**A nanobody against a LexA family protein: substitutions at the interface**

The target is a LexA family protein from Streptomyces, possibly a single domain of it; LexA proteins are best known as bacterial repressors of DNA-damage genes. The binder is a nanobody of 118 residues. Structures and binding outcomes alike are computed by a model, not measured, so whether any design here really binds is unknown. Residues are numbered sequentially along each chain.

Target: MRMGHPPLPTPRQAAILRCIRETVAQHGQPPTVSEIGAAVGLSSTASVAYHLRKLEDQGILIRTNGQSRAYRIC

Starting nanobody: QVQLQESGGGLVQPGGSLRLSCAASGSLASSIINGWYRQVPGKERELVATIYRTGRTKFADSARGRFTISRGNAKNTVYLQMNNLKPEDTAVYYCWSLDLEGDFTPTWGQGTQVTVSS

The target site combines a proline-rich loop (H5 to P9), a helix face with L17 and two arginines (R18 and R21), the stretch E56 to I60, and the chain end at I73 and C74. In the starting model, the nanobody's CDR3 covers the loop and helix: W96 lies on P7 and L8, L98 on P9, and F104 on L17, R18, R21 and I73. CDR1 sets I32 against I73 and C74, and I33 against I60. In CDR2, the side chains of Y52, R53 and K58 hydrogen-bond to the backbone of Q58, C74 and D57. This design is the first incumbent, and each candidate is compared with the incumbent of its moment.

The first candidate carries W96F+F104P, both in CDR3. The predicted binding call against the target is a loss, and the incumbent stays. W96 had covered P7 and L8, and F104 had spanned L17, R18, R21 and I73; the model places neither replacement reliably. Proline cannot supply the broad aromatic surface of F104, which may contribute, but the pair was not separated.

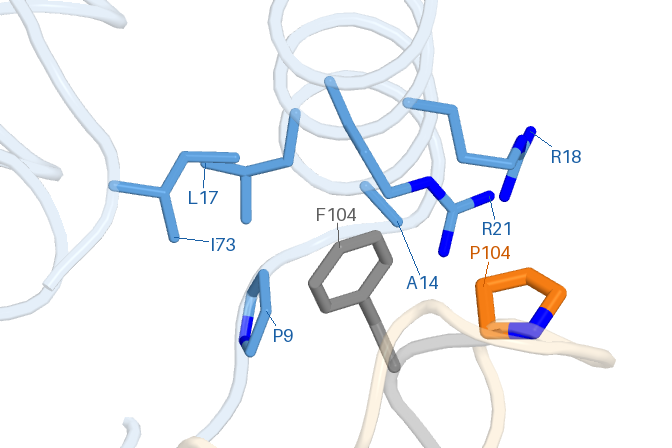
Close-up of F104P near target residues P9, A14, L17, R18, R21 and I73, with the old side chain gray, the new one orange and the target blue. The close-ups each come from a single predicted structure, whose polar contacts are dashed; some don't hold up in repeat predictions, and the text doesn't count them.

The next candidate changes one CDR3 residue, E101Y. Following the substitution, the complex with the target is predicted to be equally stable, and the incumbent is kept. E101 makes only slight contact with the target's R21, and so does Y101. Exchanging an acid for an aromatic probably matters little at so marginal a position.

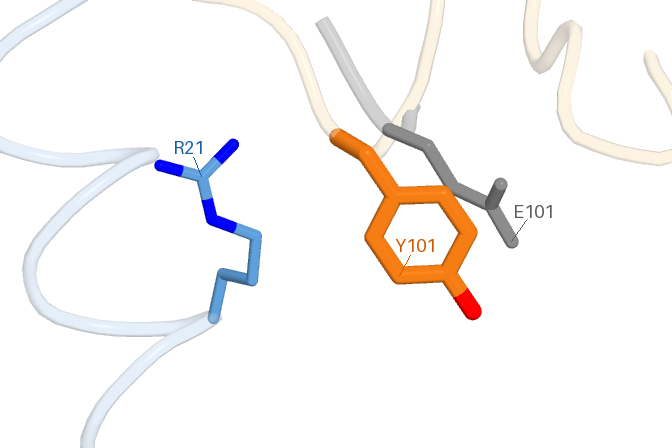
Close-up of E101Y beside target residue R21.

T54E+R56K alters two CDR2 positions. As for this candidate, the binder is expected to end up binding about as well as before, so the incumbent remains. E54 gains packing on I62 and C74 and a salt bridge with the target's R72, where T54 had little contact. K56, however, loses the slight contact R56 had with D57 and G59. The new charge pair looks attractive, yet it brings no predicted advantage in this combination.

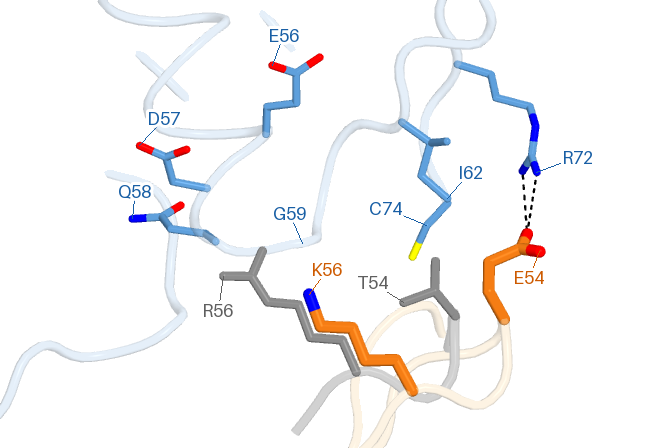
Close-up of T54E and R56K with target residues E56, D57, Q58, G59, I62, R72 and C74.

A broader candidate combines I33P+Y52S+F59Y+W96L, and its predicted effect on binding is neutral. It does not replace the incumbent. P33 and L96 lose the contacts of I33 with I60 and of W96 with P7 and L8, while position 59 touches nothing before or after. S52 gives up the hydrogen bond to Q58 and rests on C74 instead. The nanobody also shifts on the target: Y37 now hydrogen-bonds to Q58 and R56 packs on I62, while R53 loses its bond to C74. These new contacts may offset the losses.

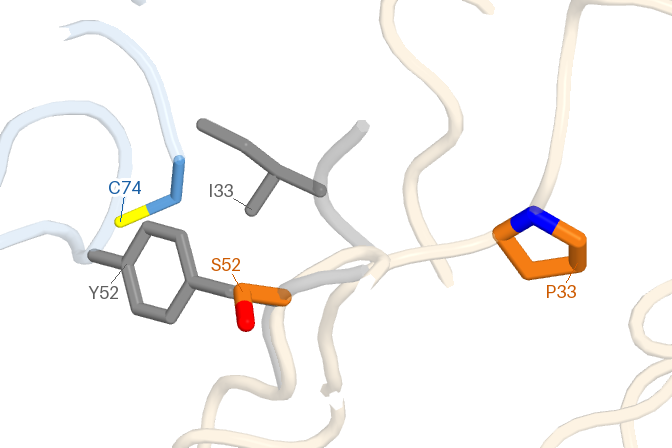
Close-up of Y52S and I33P near target residue C74, with the old binder laid onto the new pose.

T50Y+K58Y places two tyrosines in CDR2. Judged against the running best, the pair is predicted to confer no change in binding to the target, and the incumbent stands. Y50 packs on P7, which T50 hardly reached, and I33 also gains contact with P7. Y58 loses K58's hydrogen bond to the backbone of D57 and makes only slight contact with G4. An aromatic ring suits a proline surface, but here that gain may simply pay for the lost polar contact.

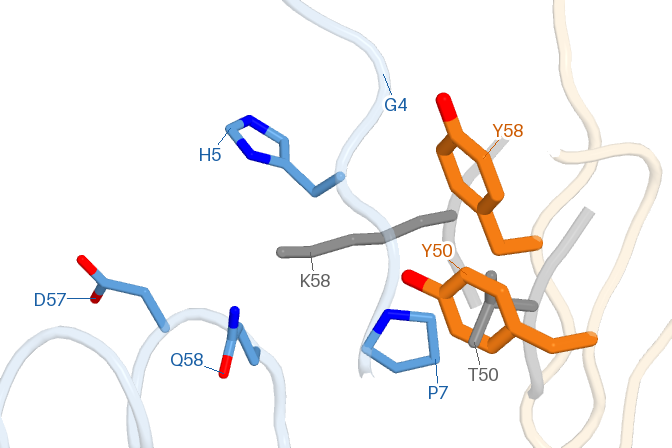
Close-up of K58Y and T50Y with target residues G4, H5, P7, D57 and Q58.

Y52D+L98E introduces two acids, one in CDR2 and one in CDR3. The predicted consequence is severely weakened binding, and the incumbent is retained. Y52 had packed on Q58 and G59 and bonded to the backbone of Q58; L98 had rested on P9. Neither acid is placed with confidence. A charged side chain is a poor substitute for leucine against proline, which may explain part of the loss, though the two changes cannot be told apart.

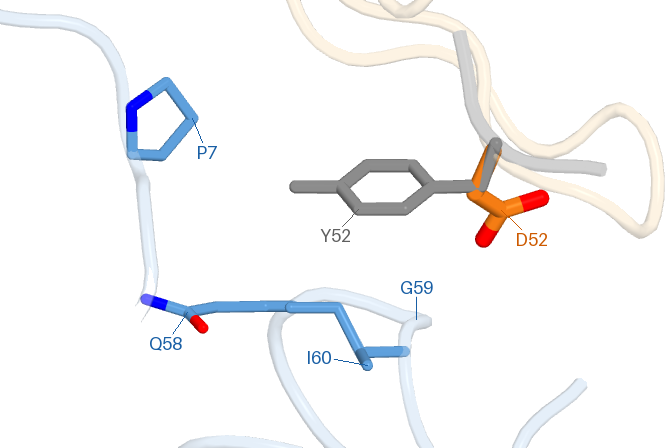
Close-up of Y52D near target residues P7, Q58, G59 and I60, with the variant laid onto the earlier design's pose.

The next candidate pairs a CDR1 change with one in CDR2, I32M+K58H. The predicted binding call is no change, and the incumbent holds its place. M32 loses I32's packing on I73 and C74, and H58 loses K58's hydrogen bond to D57. The pose shifts, and I33 and Y37 also release I60 and P6. With so much contact gone and no gain seen, the contacts do not explain the tie.

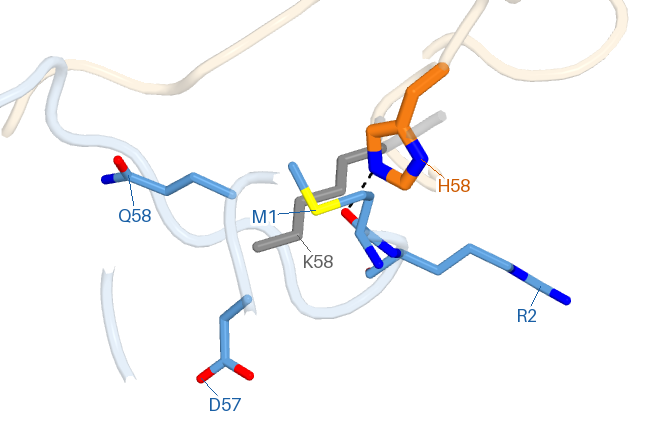
Close-up of K58H with target residues M1, R2, D57 and Q58.

In W96I+P106D, both substitutions lie in CDR3. The resulting complex with the target is modelled as equally stable, and the incumbent is unchanged. I96 keeps only a slight touch on L8, having lost the contact W96 made with P7. D106 still packs on L8, as P106 did, while Y37 loses P6. Isoleucine offers less surface than tryptophan, but that reduction carries no visible penalty here.

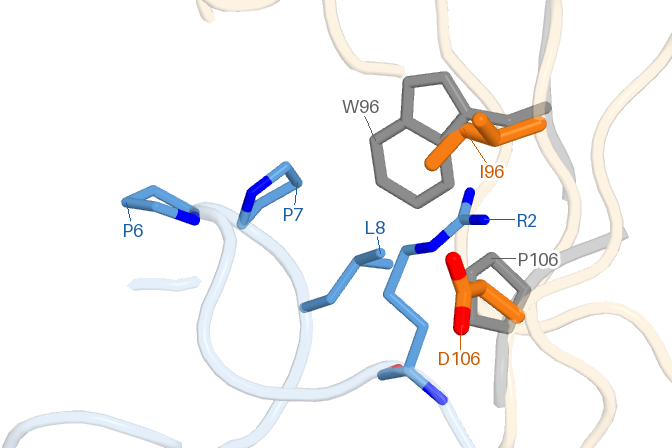
Close-up of W96I and P106D with target residues R2, P6, P7 and L8.

L100E is a single CDR3 substitution. With it, the binder is predicted to end up binding better, and this candidate becomes the new incumbent. L100 had packed on R21 and I73; E100 keeps R21 and the backbone hydrogen bond to it, but not I73. Nearby, D103 gains a salt bridge with R21, while K58 and G102 each lose a hydrogen bond. An added negative charge plausibly suits this arginine-bearing face better than leucine does.

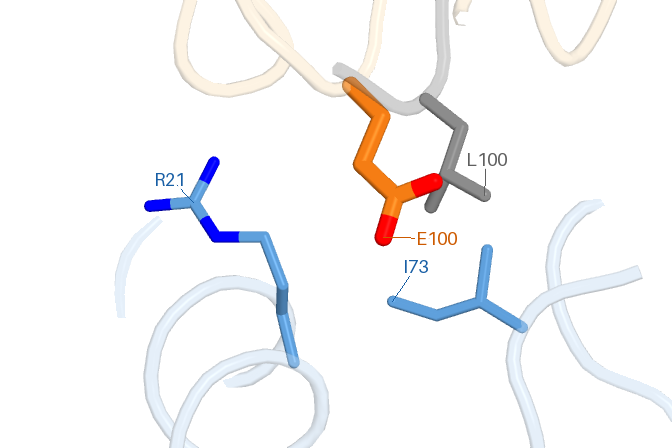
Close-up of L100E with target residues R21 and I73.

On that new background comes I32V+T54P+E101T+D103V. Evaluated for its effect on binding to the target, it draws a strongly unfavorable prediction, and the L100E design remains the incumbent. I32 had packed on I73, T54 on C74, and D103 on R18 with a salt bridge to R21; E101 had only grazed R21. None of the replacements is placed reliably. Valine cannot form D103's salt bridge, a likely cost, but four changes arrived together and no one of them can be blamed.

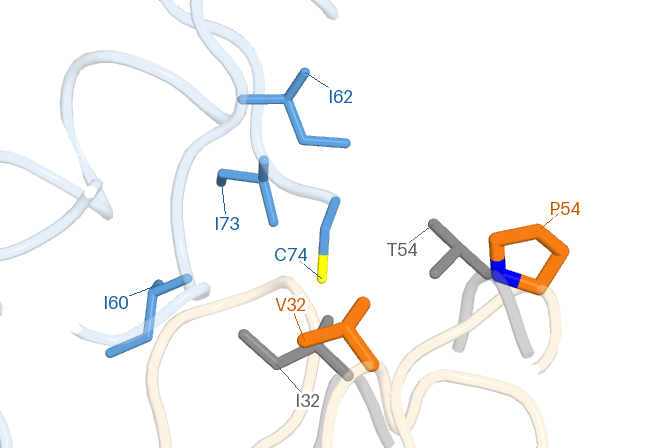
Close-up of I32V and T54P near target residues I60, I62, I73 and C74, with the variant laid onto the earlier design's pose.

Y52S+K58N returns to CDR2. Judged against the running best, it is predicted to confer no change in binding to the target, and the incumbent stays. S52 exchanges Y52's contacts with Q58 and G59 for packing on C74, and N58 makes only light contacts around D57. G102 regains its backbone hydrogen bond to R21 and W108 reaches P7, but D103 loses its salt bridge with R21. Gains and losses seem to balance.

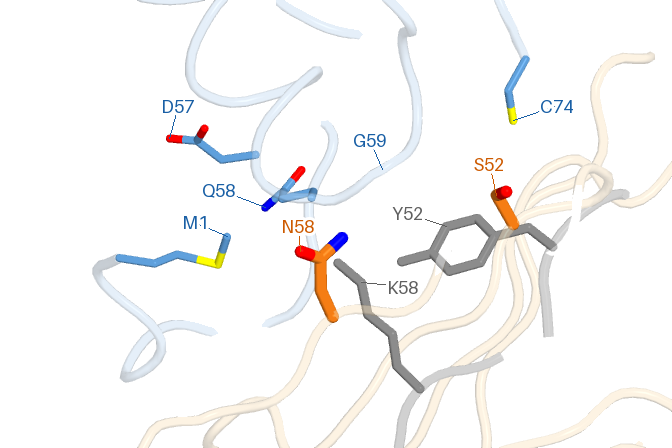
Close-up of Y52S and K58N with target residues M1, D57, Q58, G59 and C74.

The following candidate spans all three loops with I32W+I33Q+R53F+F104M. Its predicted consequence is greatly weakened binding, and the incumbent is kept. The original residues had covered I73 (I32), P7 and I60 (I33), and the L17, R18, R21 and I73 patch (F104), while R53 bonded to the backbone of C74. The model gives no dependable placement for the new ones. Phenylalanine cannot replace R53's side-chain hydrogen bond, which may be one cost among several.

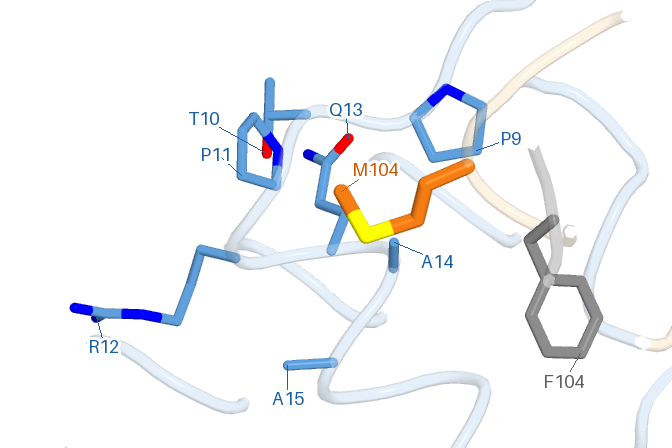
Close-up of F104M near target residues P9, T10, P11, R12, Q13, A14 and A15, with the variant laid onto the earlier design's pose.

I32L+I33L makes two conservative changes in CDR1. The predicted binding call is a loss, and the incumbent stays. L32 still packs on I73 and L33 on I60, but L33 no longer touches P7; W108 gains L8. Leucine and isoleucine are equally greasy and differ only in branching, so the contacts offer at best a thin explanation.

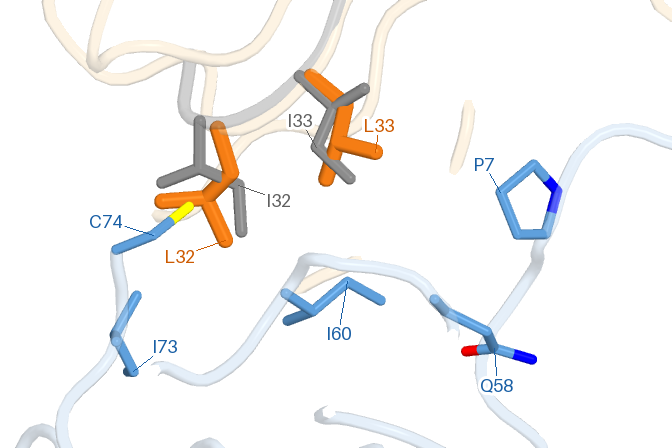
Close-up of I32L and I33L with target residues P7, Q58, I60, I73 and C74.

R53K+T105E joins a CDR2 change to one in CDR3. Following it, the complex with the target is predicted to be less stable, and the incumbent is not replaced. K53 packs on C74 but loses R53's hydrogen bond to that residue's backbone. Position 105 has no steady contact in either version. The missing hydrogen bond is a plausible cause, though an effect of E105 cannot be excluded.

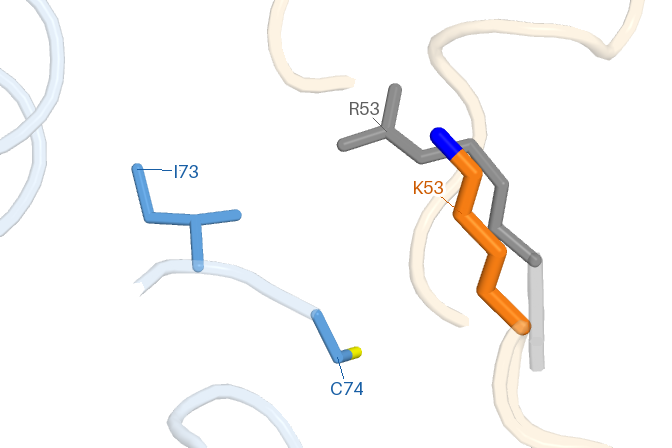
Close-up of R53K with target residues I73 and C74.

I32L+I33L+R53K+W96N reunites the leucine pair with the lysine and adds an asparagine in CDR3. The binder is expected to end up binding better, and this candidate becomes the incumbent. The pose shifts: L32 reaches I73 and C74, L33 reaches L8 and I60, and K53 now both packs on C74 and bonds to its backbone. N96 gives up W96's packing on P6 and P7, but L47 and T50 move onto P7. The improved nonpolar cover may help, although the gain belongs to the group; the leucines alone had been predicted to lose.

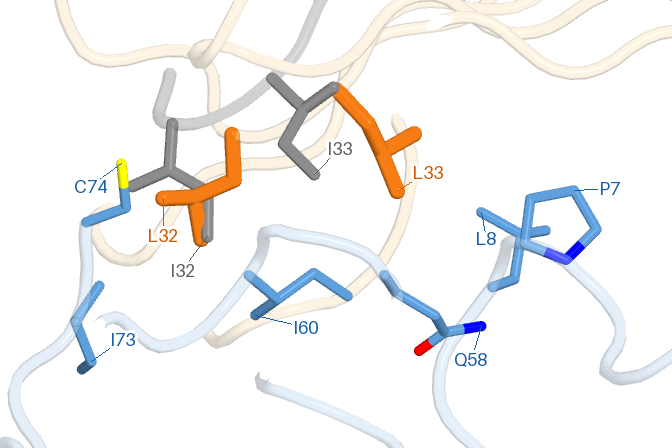
Close-up of I32L and I33L with target residues P7, L8, Q58, I60, I73 and C74.

Y52S+K58N is now tried on this altered background. Evaluated for its effect on binding to the target, the pair receives a favorable prediction, and it is carried forward as the new incumbent. S52 keeps only G59 of Y52's contacts with Q58, G59 and I60. N58 hydrogen-bonds to the backbone of D57, R56 to that of E56 and Y37 to that of L8, while L47 and T50 leave P7. These polar contacts may outweigh the lost packing; the same pair was neutral before, so its value appears to depend on its surroundings.

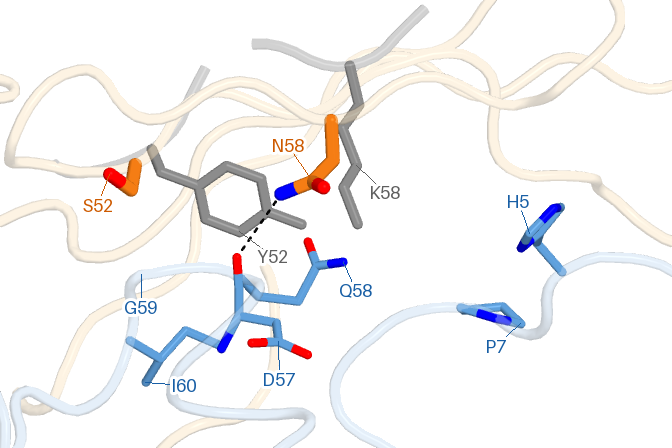
Close-up of Y52S and K58N with target residues H5, P7, D57, Q58, G59 and I60.

This last incumbent is the overall best, predicted to bind far better than the starting design and modelled with a confident interface. It carries I32L+I33L+Y52S+R53K+K58N+W96N+L100E.

Final nanobody: QVQLQESGGGLVQPGGSLRLSCAASGSLASSLLNGWYRQVPGKERELVATISKTGRTNFADSARGRFTISRGNAKNTVYLQMNNLKPEDTAVYYCNSLDEEGDFTPTWGQGTQVTVSS

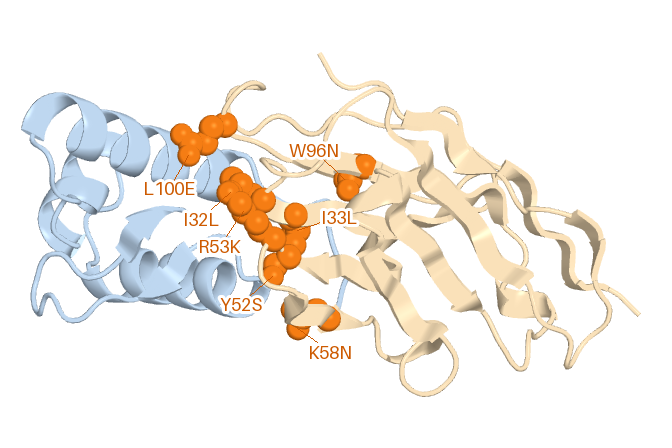
The whole final complex, with the target pale blue, the binder pale orange and the side chains that differ from the start shown as orange spheres.

What this target wants from a binder, so far as the predictions show, is negative charge toward R18 and R21, greasy cover beside them, and polar side chains near E56 and D57. The clearest lesson is E100, the only improvement isolated to one substitution. The predictions also favor keeping D103, which in the final model forms salt bridges with both arginines, and F104, whose aromatic ring spans L17, R18, R21 and I73; replacements at each appear only in losing combinations. L98 should stay nonpolar against P9, since an acid there was part of a severe loss. In CDR1, leucines at 32 and 33 serve the final design against I73, C74, L8 and I60, but they failed as a pair on their own. In CDR2, a small S52 with N58 and R56 suits the final pose, the latter two bonding to the backbone around E56 and D57, whereas an acid at 52 accompanied a severe loss. Position 96 does not demand a large aromatic: smaller side chains were tolerated in some combinations. What to avoid, then, is disrupting the charged and aromatic patch around the arginines, or assuming that a substitution will behave the same once its neighbors have changed.